User: The target is the L-rhamnose operon regulatory protein from Enterobacteriaceae.

Target sequence: MPWRINFLSLRTLHRQLKQQTGLTPQRYLNRLRLMKARHLLRHSEASVTDIAYRCGFSDSNHFSTLFRREFNWSPRDIRQGRDGFLQ

Starting antibody Fv: VH: EVQLVESGGGLVQPGRSLRLSCTASGFTFSRHAMSWVRQAPGKGLEWVAEIRSKRRKYHTEYAESVKGRFTISRDDSKSIVYLQMNSLRTEDTALYYCTRLELADDGELLSIAFVLDVWGKGTTVTVSS VL: DIQMTQSPSSVSASVGDRVTITCRASQSILDDLNWYQQKPGKAPKLLIYAASILQSGVPSRFSGSGSGTDFTLTISSLQPEDFASYFCQQSLDNPATFGGGTKVEME

Computed backbone of the complex, before any changes:
């Protein structure tokens, strides 16, 4: 995360990140966490619920909503290779 | 003890083929993804290919530099991973390592990561005229 | 693909020195950064995963820090067995790319 502990001003980091990406730090962080979750779904046997929690989401249903919004597939769809990854 | 032993390296001319083998022991081979990583003489490490477990439908992925020329496969009954290398080029000259993919975990939030936790000694492939 | 830039490419040091190696990712990789040690003529060995977590059996003089794009491996007091090459690797997504390596040599 570009704003972890070496960060002197959170407000300055928010401004710079939004300038570069169009996202708040929280939305940028959630996108990265969703990418990690997709990688875990594709490459491990961990459950959808376990993956959600390990990627920093406190509610697996909310995770699934955000995940589908980001990737247009549900976590279960990705696990099953319905996006064509496992083919 | 967990071991990976590669074999099948050698000297070949450009355009020829070679098949590497990696024999695994000391762990439940069928449950792990396996990878090949190569190292050109005096250079760094390059991820080459990965094959998943049967539960992940033996899904494969390749580095762009080898896609279409190399094929990774496995035989779970023998605990062997293969790398079929076709249309070899001089830039494929390297020491080829077989590696095991593991999901490392200490129970902390965000402390989970895929790692290459077991490596063989490697087998040398030299492609030259 | 995520590029990993590692520096320095080599360092000359003496036993007892503090050695710092850096690795930079071309995009944020959270804390999904691993460090491997490779002694001459040997296969790489996992040292640190998830940026800062020591693999079992790794001496406490090794430490890792960082998140996002900038990461550091530190050896607090170099020992004779630590002369080796060190590689970072991102594990956020495939291809699981490596840094170019840092060779730690005896002065």
């Amino acid at each position: 995360m570009p704003w972890r502990i070496n960060f002197l001003s959170l407000r300055t980091l928010h401004r710079q990140l939004k300038q570069q990406t169009g996202l708040t730090p929280q939305r940028y962080l959630n996108r990265l966490r969703l990418m990690k979750a997709r990688h875990l779904l594709r490459h491990s046997e961990a459950s959808v619920t376990d993956i959600a929690y390990r990627c920093g989401f406190s509610d697996s249903n909310h995770f699934s909503t955000l995940f589908r919004r980001e990737f247009n597939w549900s976590p279960r769809d990705i696990r099953q290779g319905r996006d064509g990854f496992l083919q | 003890e967990v071991q990976l032993v590669e074999s099948g390296g050698g000297l070949v001319q450009p355009g020829r083929s070679l098949r590497l083998s990696c024999t695994a022991s000391g762990f439940t081979f069928s449950r792990h993804a396996m990878s090949w990583v190569r190292q050109a003489p005096g250079k760094g490490l390059e991820w080459v290919a990965e094959i998943r477990s049967k539960r992940r439908k033996y899904h494969t992925e390749y580095a762009e530099s080898v896609k279409g020329r190399f094929t990774i496969s496995r035989d779970d009954s023998k605990s062997i991973v293969y790398l079929q290398m076709n249309s070899l080029r001089t830039e494929d000259t390297a020491l080829y390592y077989c590696t095991r993919l593991e999901l490392a975990d200490d129970g902390e939030l965000l402390s989970i990561a895929f790692v290459l936790d077991v490596w063989g000694k490697g087998t040398t492939v030299t492609v030259s005229s | 693909d995520i590029q990993m830039t590692q520096s320095p490419s080599s360092v000359s040091a003496s036993v007892g020195d503090r050695v710092t190696i850096t690795c930079r990712a071309s995009q944020s990789i959270l804390d999904d950064l691993n460090w491997y040690q490779q002694k001459p003529g040997k296969a790489p060995k996992l040292l640190i995963y998830a940026a800062s977590i020591l693999q079992s059996g790794v001496p406490s003089r090794f430490s890792g820090s960082g998140s996002g794009t900038d990461f550091t491996l530190t050896i607090s007091s170099l020992q004779p067995e630590d002369f080796a090459s060190y590689f970072c690797q991102q594990s956020l997504d495939n291809p699981a790319t490596f840094g170019g390596g840092t060779k730690v040599e005896m002065e």

Reply: All structures and binding outcomes here are computed predictions, not measurements.

User: Numbering each chain sequentially, with target residues unprefixed, what about H:Arg52 to Trp, H:Arg56 to Gln and L:Leu30 to Gly?

Reply: H:Arg52 hydrogen-bonds to His43, H:Arg56 forms a salt bridge with Glu45, and L:Leu30 rests against Leu32 and Lys36. The variant is inferior by the score. It has no reliable pose, so losing these contacts is only a possible cause.

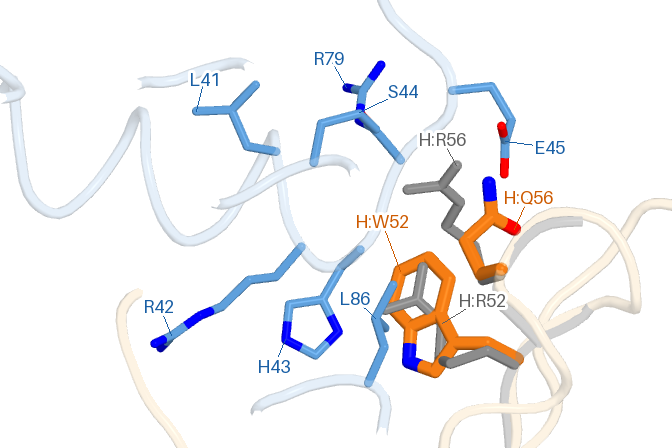
H:Arg52 to Trp and H:Arg56 to Gln are overlaid on the parent's pose near His43 and Glu45, with old side chains gray, new ones orange and target residues blue. The close-ups each come from a single predicted structure, whose polar contacts are dashed; the discussion ignores those that don't recur across predictions.

User: And H:Leu103 to Tyr, H:Leu109 to Gln and L:Asn94 to Gln?

Reply: The original residues touch Leu40, Arg54 and His39, respectively. By the score, this combination is inferior. Its placement is uncertain, though tyrosine may be too bulky beside Leu40.

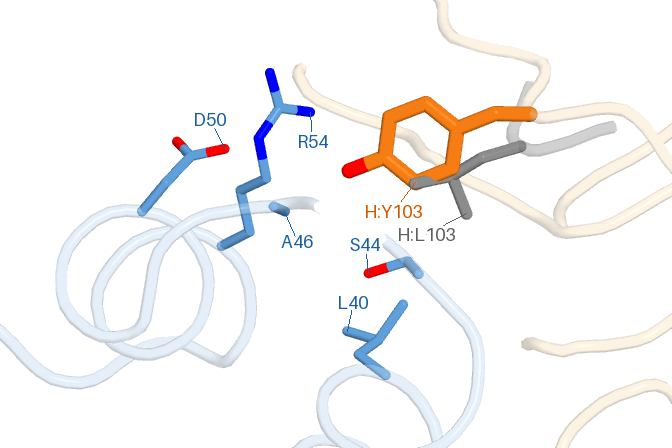
H:Leu103 to Tyr is overlaid on the parent's pose near Leu40 and Ser44.

User: What about H:Arg56 to Asn with H:Leu110 to Phe?

Reply: H:Arg56 pairs with Glu45, while H:Leu110 contacts Cys55 and shares a backbone hydrogen bond with Arg54. The result is inferior by the score. No dependable pose emerges, but neutral asparagine cannot keep the salt bridge, which may matter.

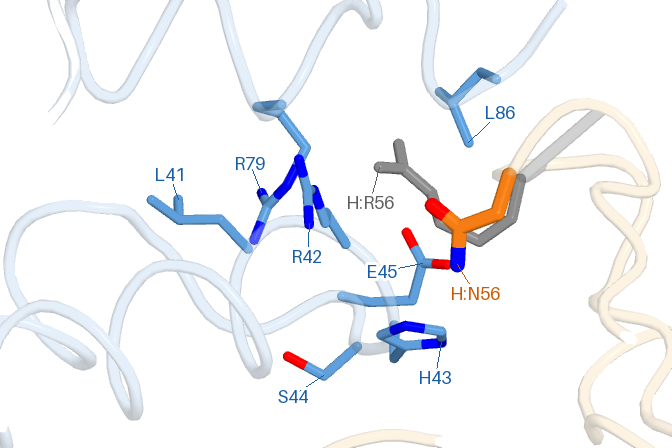
H:Arg56 to Asn is overlaid on the parent's pose near Glu45 and Arg79.

User: And H:Arg55 to Ser with H:Leu110 to Gly?

Reply: H:Arg55 also pairs with Glu45, and H:Leu110 meets Arg54 and Cys55. This variant is superior by the score and becomes the parent. Serine hydrogen-bonds to Glu45, while glycine only grazes Arg54. Smaller residues may let the loops settle, but neither substitution is tested alone.

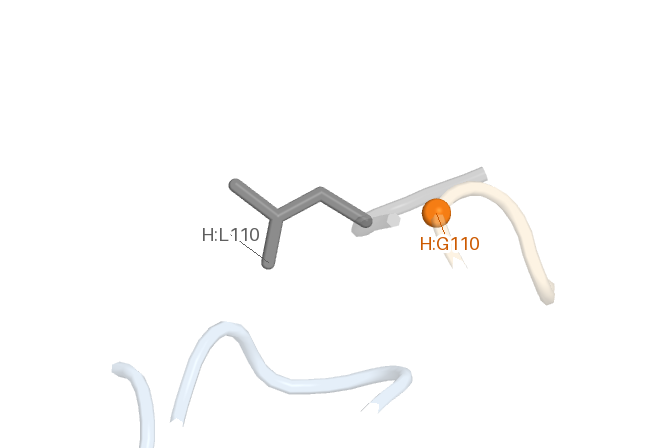
H:Leu110 to Gly is shown with the previous binder overlaid on the new pose.

User: How do H:Leu103 to Tyr, H:Ile112 to Leu and L:Asn94 to Tyr fare?

Reply: H:Leu103 touches Leu40, H:Ile112 contacts Lys36 and Arg54, and L:Asn94 brushes His39 and His43. The variant is far inferior by the score, with no trustworthy pose. Both variants with H:Tyr103 lose, suggesting crowding without isolating it.

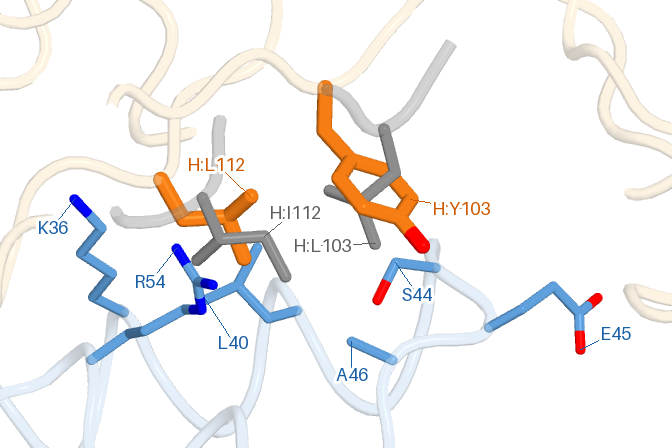
H:Ile112 to Leu and H:Leu103 to Tyr appear with Lys36, Leu40 and Arg54.

User: What about H:Glu50 to Gly and H:Leu109 to Gln?

Reply: H:Glu50 now only brushes His43, and H:Leu109 skims Asp50, Tyr53 and Arg54. The score is essentially unchanged, so the parent stays. Glycine makes no lasting contact, while glutamine hydrogen-bonds to Tyr53; the effects may be small or offsetting.

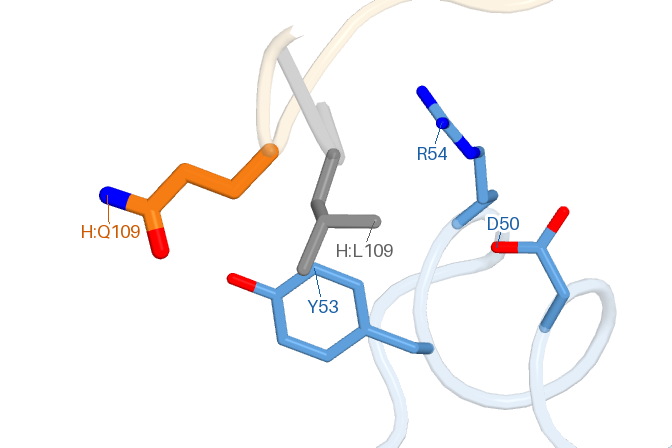
H:Leu109 to Gln appears beside Asp50, Tyr53 and Arg54.

User: And H:Arg52 to Glu, H:Leu109 to Thr and L:Leu30 to Thr?

Reply: H:Arg52 hydrogen-bonds to His43, H:Leu109 makes glancing contacts, and L:Leu30 lies against Leu32 and Lys36. This set proves inferior by the score. Without a reliable pose, charge reversal and reduced hydrophobic packing remain tentative explanations.

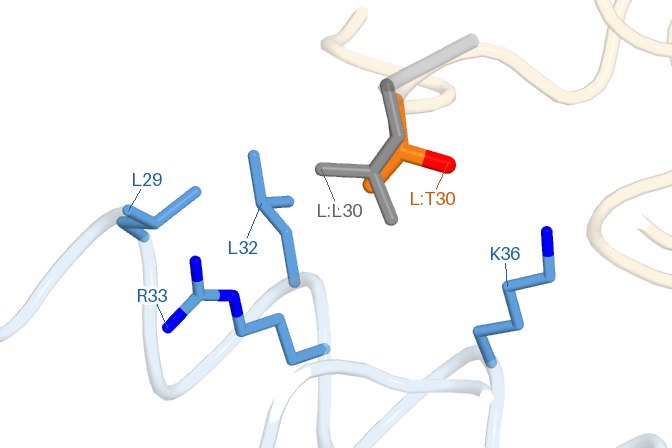
L:Leu30 to Thr appears near Leu32, Arg33 and Lys36.

User: What happens with H:Arg56 to Asn and H:Asp105 to Ser?

Reply: The parent's residues form salt bridges with Glu45 and Arg54, respectively. By the score, the variant is inferior. Its pose is unresolved, but removing both complementary charges plausibly contributes.

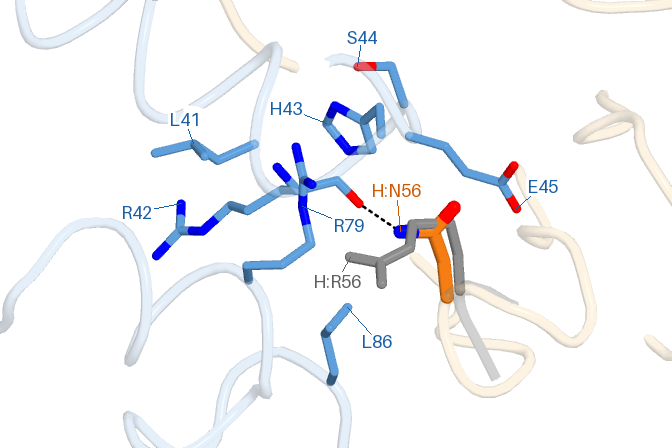
H:Arg56 to Asn appears near Glu45 and Arg79.

User: And H:Ala33 to Thr with H:Phe114 to Leu?

Reply: H:Ala33 has no stable contact, whereas H:Phe114 covers His39, Leu40, His43 and Ser44. Far superior by the score, this variant becomes the parent. Threonine and H:Glu50 hydrogen-bond to His43 in place of H:Arg52, and leucine keeps the packing except at Ser44. Less bulk and new polar partners may together suit this helix better.

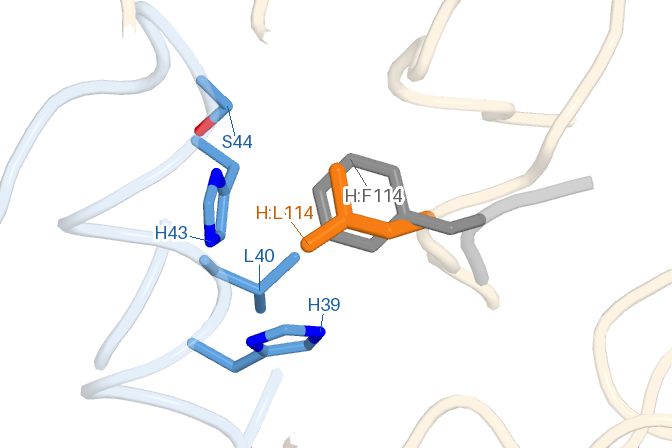
H:Phe114 to Leu appears with His39, Leu40, His43 and Ser44.

User: What about L:Leu30 to Ile and L:Leu92 to Gly?

Reply: Both leucines contact Leu32 and Lys36, and L:Leu30 also reaches Arg33. The pair is far inferior by the score. Isoleucine retains only Leu32, glycine's backbone bonds to His39, and the pose shifts, breaking the bonds from H:Thr33 and H:Glu50 to His43. The leucines probably help orient the antibody.

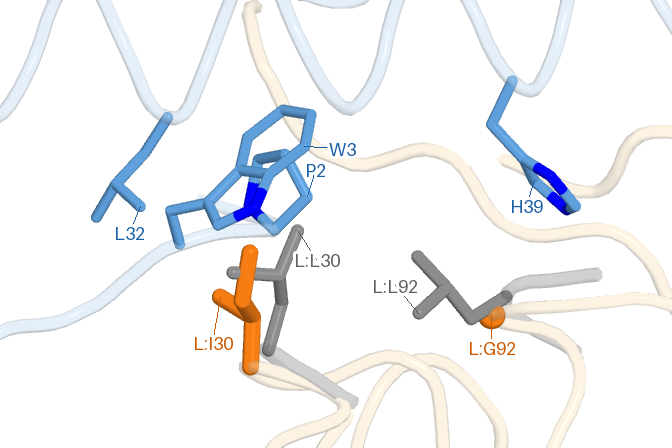
L:Leu30 to Ile and L:Leu92 to Gly appear near Leu32 and His39, with the parent overlaid on the new pose.

User: And H:Thr33 to Asn with H:Asp105 to Glu?

Reply: H:Thr33 hydrogen-bonds to His43, and H:Asp105 pairs with Arg54. The variant scores about level and is not kept. Asparagine bonds to the His43 backbone, and glutamate preserves the salt bridge while approaching the like-charged Asp50. Similar chemistry seems sufficient.

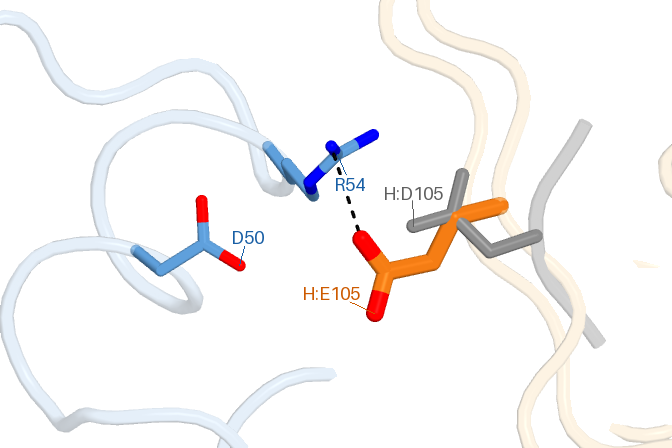
H:Asp105 to Glu appears beside Asp50 and Arg54.

User: How about H:Lys57 to Gly and H:Leu101 to Ala?

Reply: H:Lys57 touches Gly81, and H:Leu101 touches His43. The score hardly moves, and the parent remains. Both contacts fade, suggesting that they contribute little.

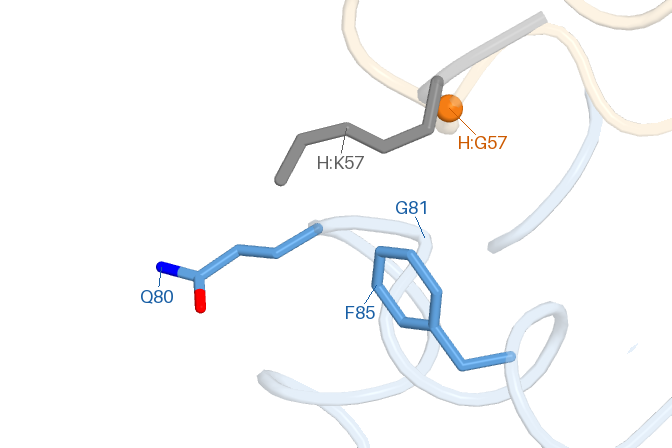
H:Lys57 to Gly appears near Gln80, Gly81 and Phe85.

User: What about H:Leu109 to Asn, H:Leu114 to Ala and L:Ser91 to Tyr?

Reply: H:Leu109 has no persistent contact, H:Leu114 meets His39, Leu40 and His43, and L:Ser91 grazes His39. This variant is superior by the score and is carried forward. Asparagine stays free, alanine only brushes the helix, tyrosine rests against His39, and the H:Gly107 backbone gains a bond to Arg54. Shrinking one side chain may make room for the aromatic ring.

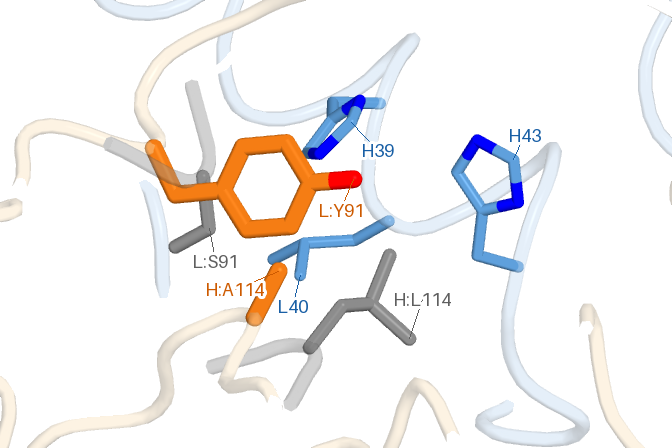
H:Leu114 to Ala and L:Ser91 to Tyr appear with His39, Leu40 and His43.

User: And H:Leu103 to Thr with L:Leu92 to Tyr?

Reply: H:Leu103 now contacts Ser44, and L:Leu92 contacts Lys36. By the score, the result is far inferior. Threonine still touches Ser44, while tyrosine meets Met35 and Lys36 and bonds to the Leu32 backbone. H:Gly110 loses its backbone bond to Arg54, but the contacts do not clearly explain so large a drop.

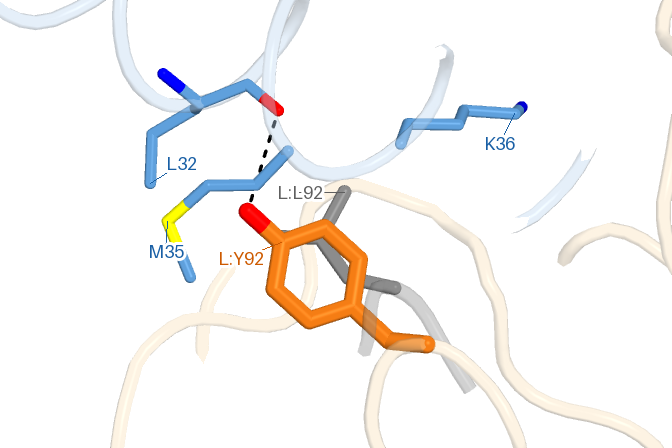
L:Leu92 to Tyr appears beside Leu32, Met35 and Lys36.

User: What about H:His59 to Thr and H:Ala114 to Leu?

Reply: H:His59 rests on Gly84, and H:Ala114 skims His39 and Leu40. This variant comes out far inferior by the score. Threonine touches Leu86 and leucine regains its helix contacts, but the H:Arg52 salt bridge to Asp83 and the H:Ser111 bond to Arg54 disappear. Leucine may compete for space with L:Tyr91, though the threonine could also be responsible.

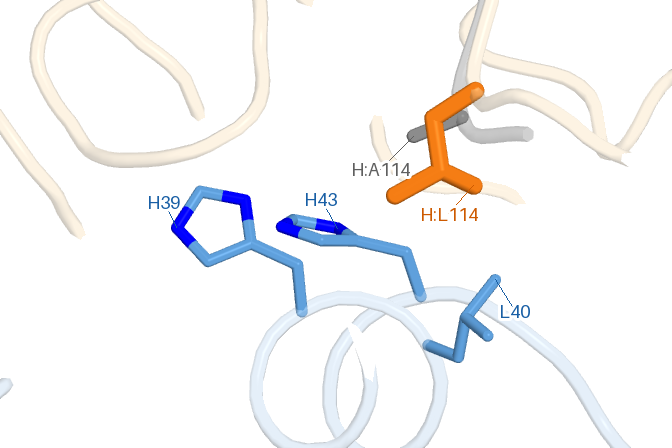
H:Ala114 to Leu appears with His39, Leu40 and His43.

User: And H:Lys57 to Asn, H:Gly110 to Leu and H:Ile112 to Phe?

Reply: H:Lys57 touches Gly81, the H:Gly110 backbone bonds to Arg54, and H:Ile112 contacts Lys36, Leu40 and Arg54. The combination is inferior by the score. Asparagine bonds to Gly81 and phenylalanine keeps isoleucine's contacts, but heavy-chain positions 107, 110 and 111 lose their backbone bonds to Arg54. Added bulk probably disturbs this loop.

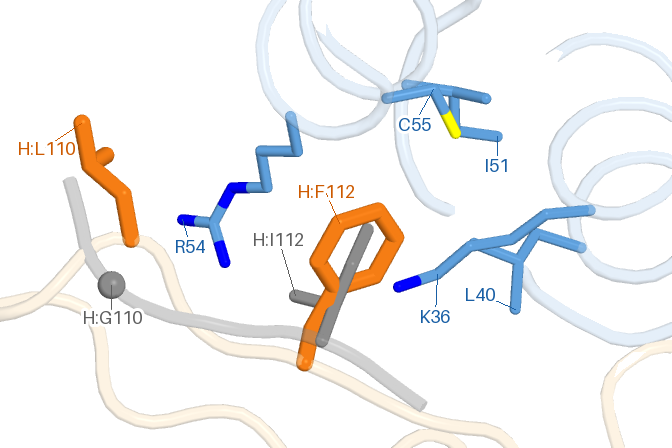
H:Ile112 to Phe and H:Gly110 to Leu appear near Lys36, Leu40 and Arg54.

User: How do H:Leu103 to Val and L:Ser28 to Val fare?

Reply: H:Leu103 touches Ser44, and L:Ser28 brushes Tyr28 and Leu32. The score is about the same, so the parent stands. H:Val103 meets Leu40, His43 and Ser44, and L:Val28 sits against Tyr28 and Leu32. Losing the H:Ser111 bond to Arg54 may offset this extra packing.

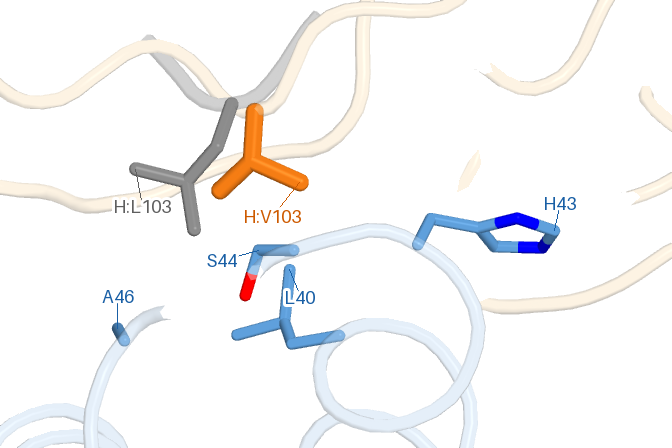
H:Leu103 to Val appears with Leu40, His43 and Ser44.

User: Which design is best overall?

Reply: The current parent, far superior to the start by the score, has a confidently predicted interface. It carries H:Ala33 to Thr, H:Arg55 to Ser, H:Leu109 to Asn, H:Leu110 to Gly, H:Phe114 to Ala and L:Ser91 to Tyr.

Final sequence: VH: EVQLVESGGGLVQPGRSLRLSCTASGFTFSRHTMSWVRQAPGKGLEWVAEIRSKSRKYHTEYAESVKGRFTISRDDSKSIVYLQMNSLRTEDTALYYCTRLELADDGENGSIAAVLDVWGKGTTVTVSS VL: DIQMTQSPSSVSASVGDRVTITCRASQSILDDLNWYQQKPGKAPKLLIYAASILQSGVPSRFSGSGSGTDFTLTISSLQPEDFASYFCQQYLDNPATFGGGTKVEME

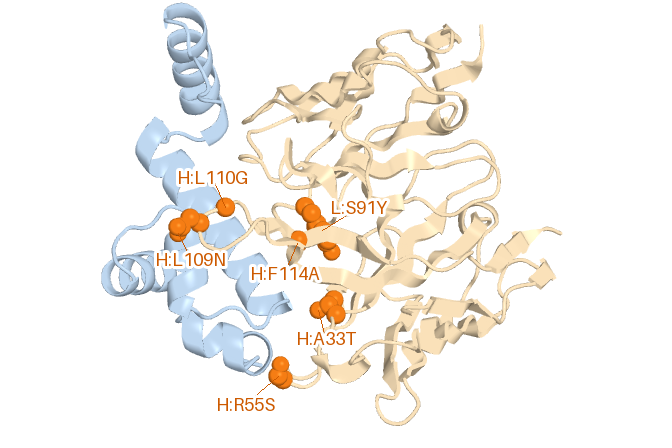
The final complex shows the target in pale blue and the binder in pale orange, with side chains that differ from the start as orange spheres.

User: What does this target want from a binder?

Reply: The predictions favor a small hydrogen-bonding residue such as H:Thr33 at His43, and aromatic L:Tyr91 at His39 together with small H:Ala114. Around Lys36, they favor keeping aliphatic L:Leu30 and L:Leu92, alongside the untested salt bridges from L:Asp31 and L:Asp32. Glu45 appears to suit positive H:Arg56, while Arg54 suits an acid at heavy-chain position 105 and backbone bonds from the loop around H:Gly110.

Because the substitutions come in groups, these individual preferences are inferences. The predictions generally disfavor removing the H:Arg56 and H:Asp105 charges, replacing those light-chain leucines, or putting aromatic bulk at heavy-chain positions 103, 110 and 112.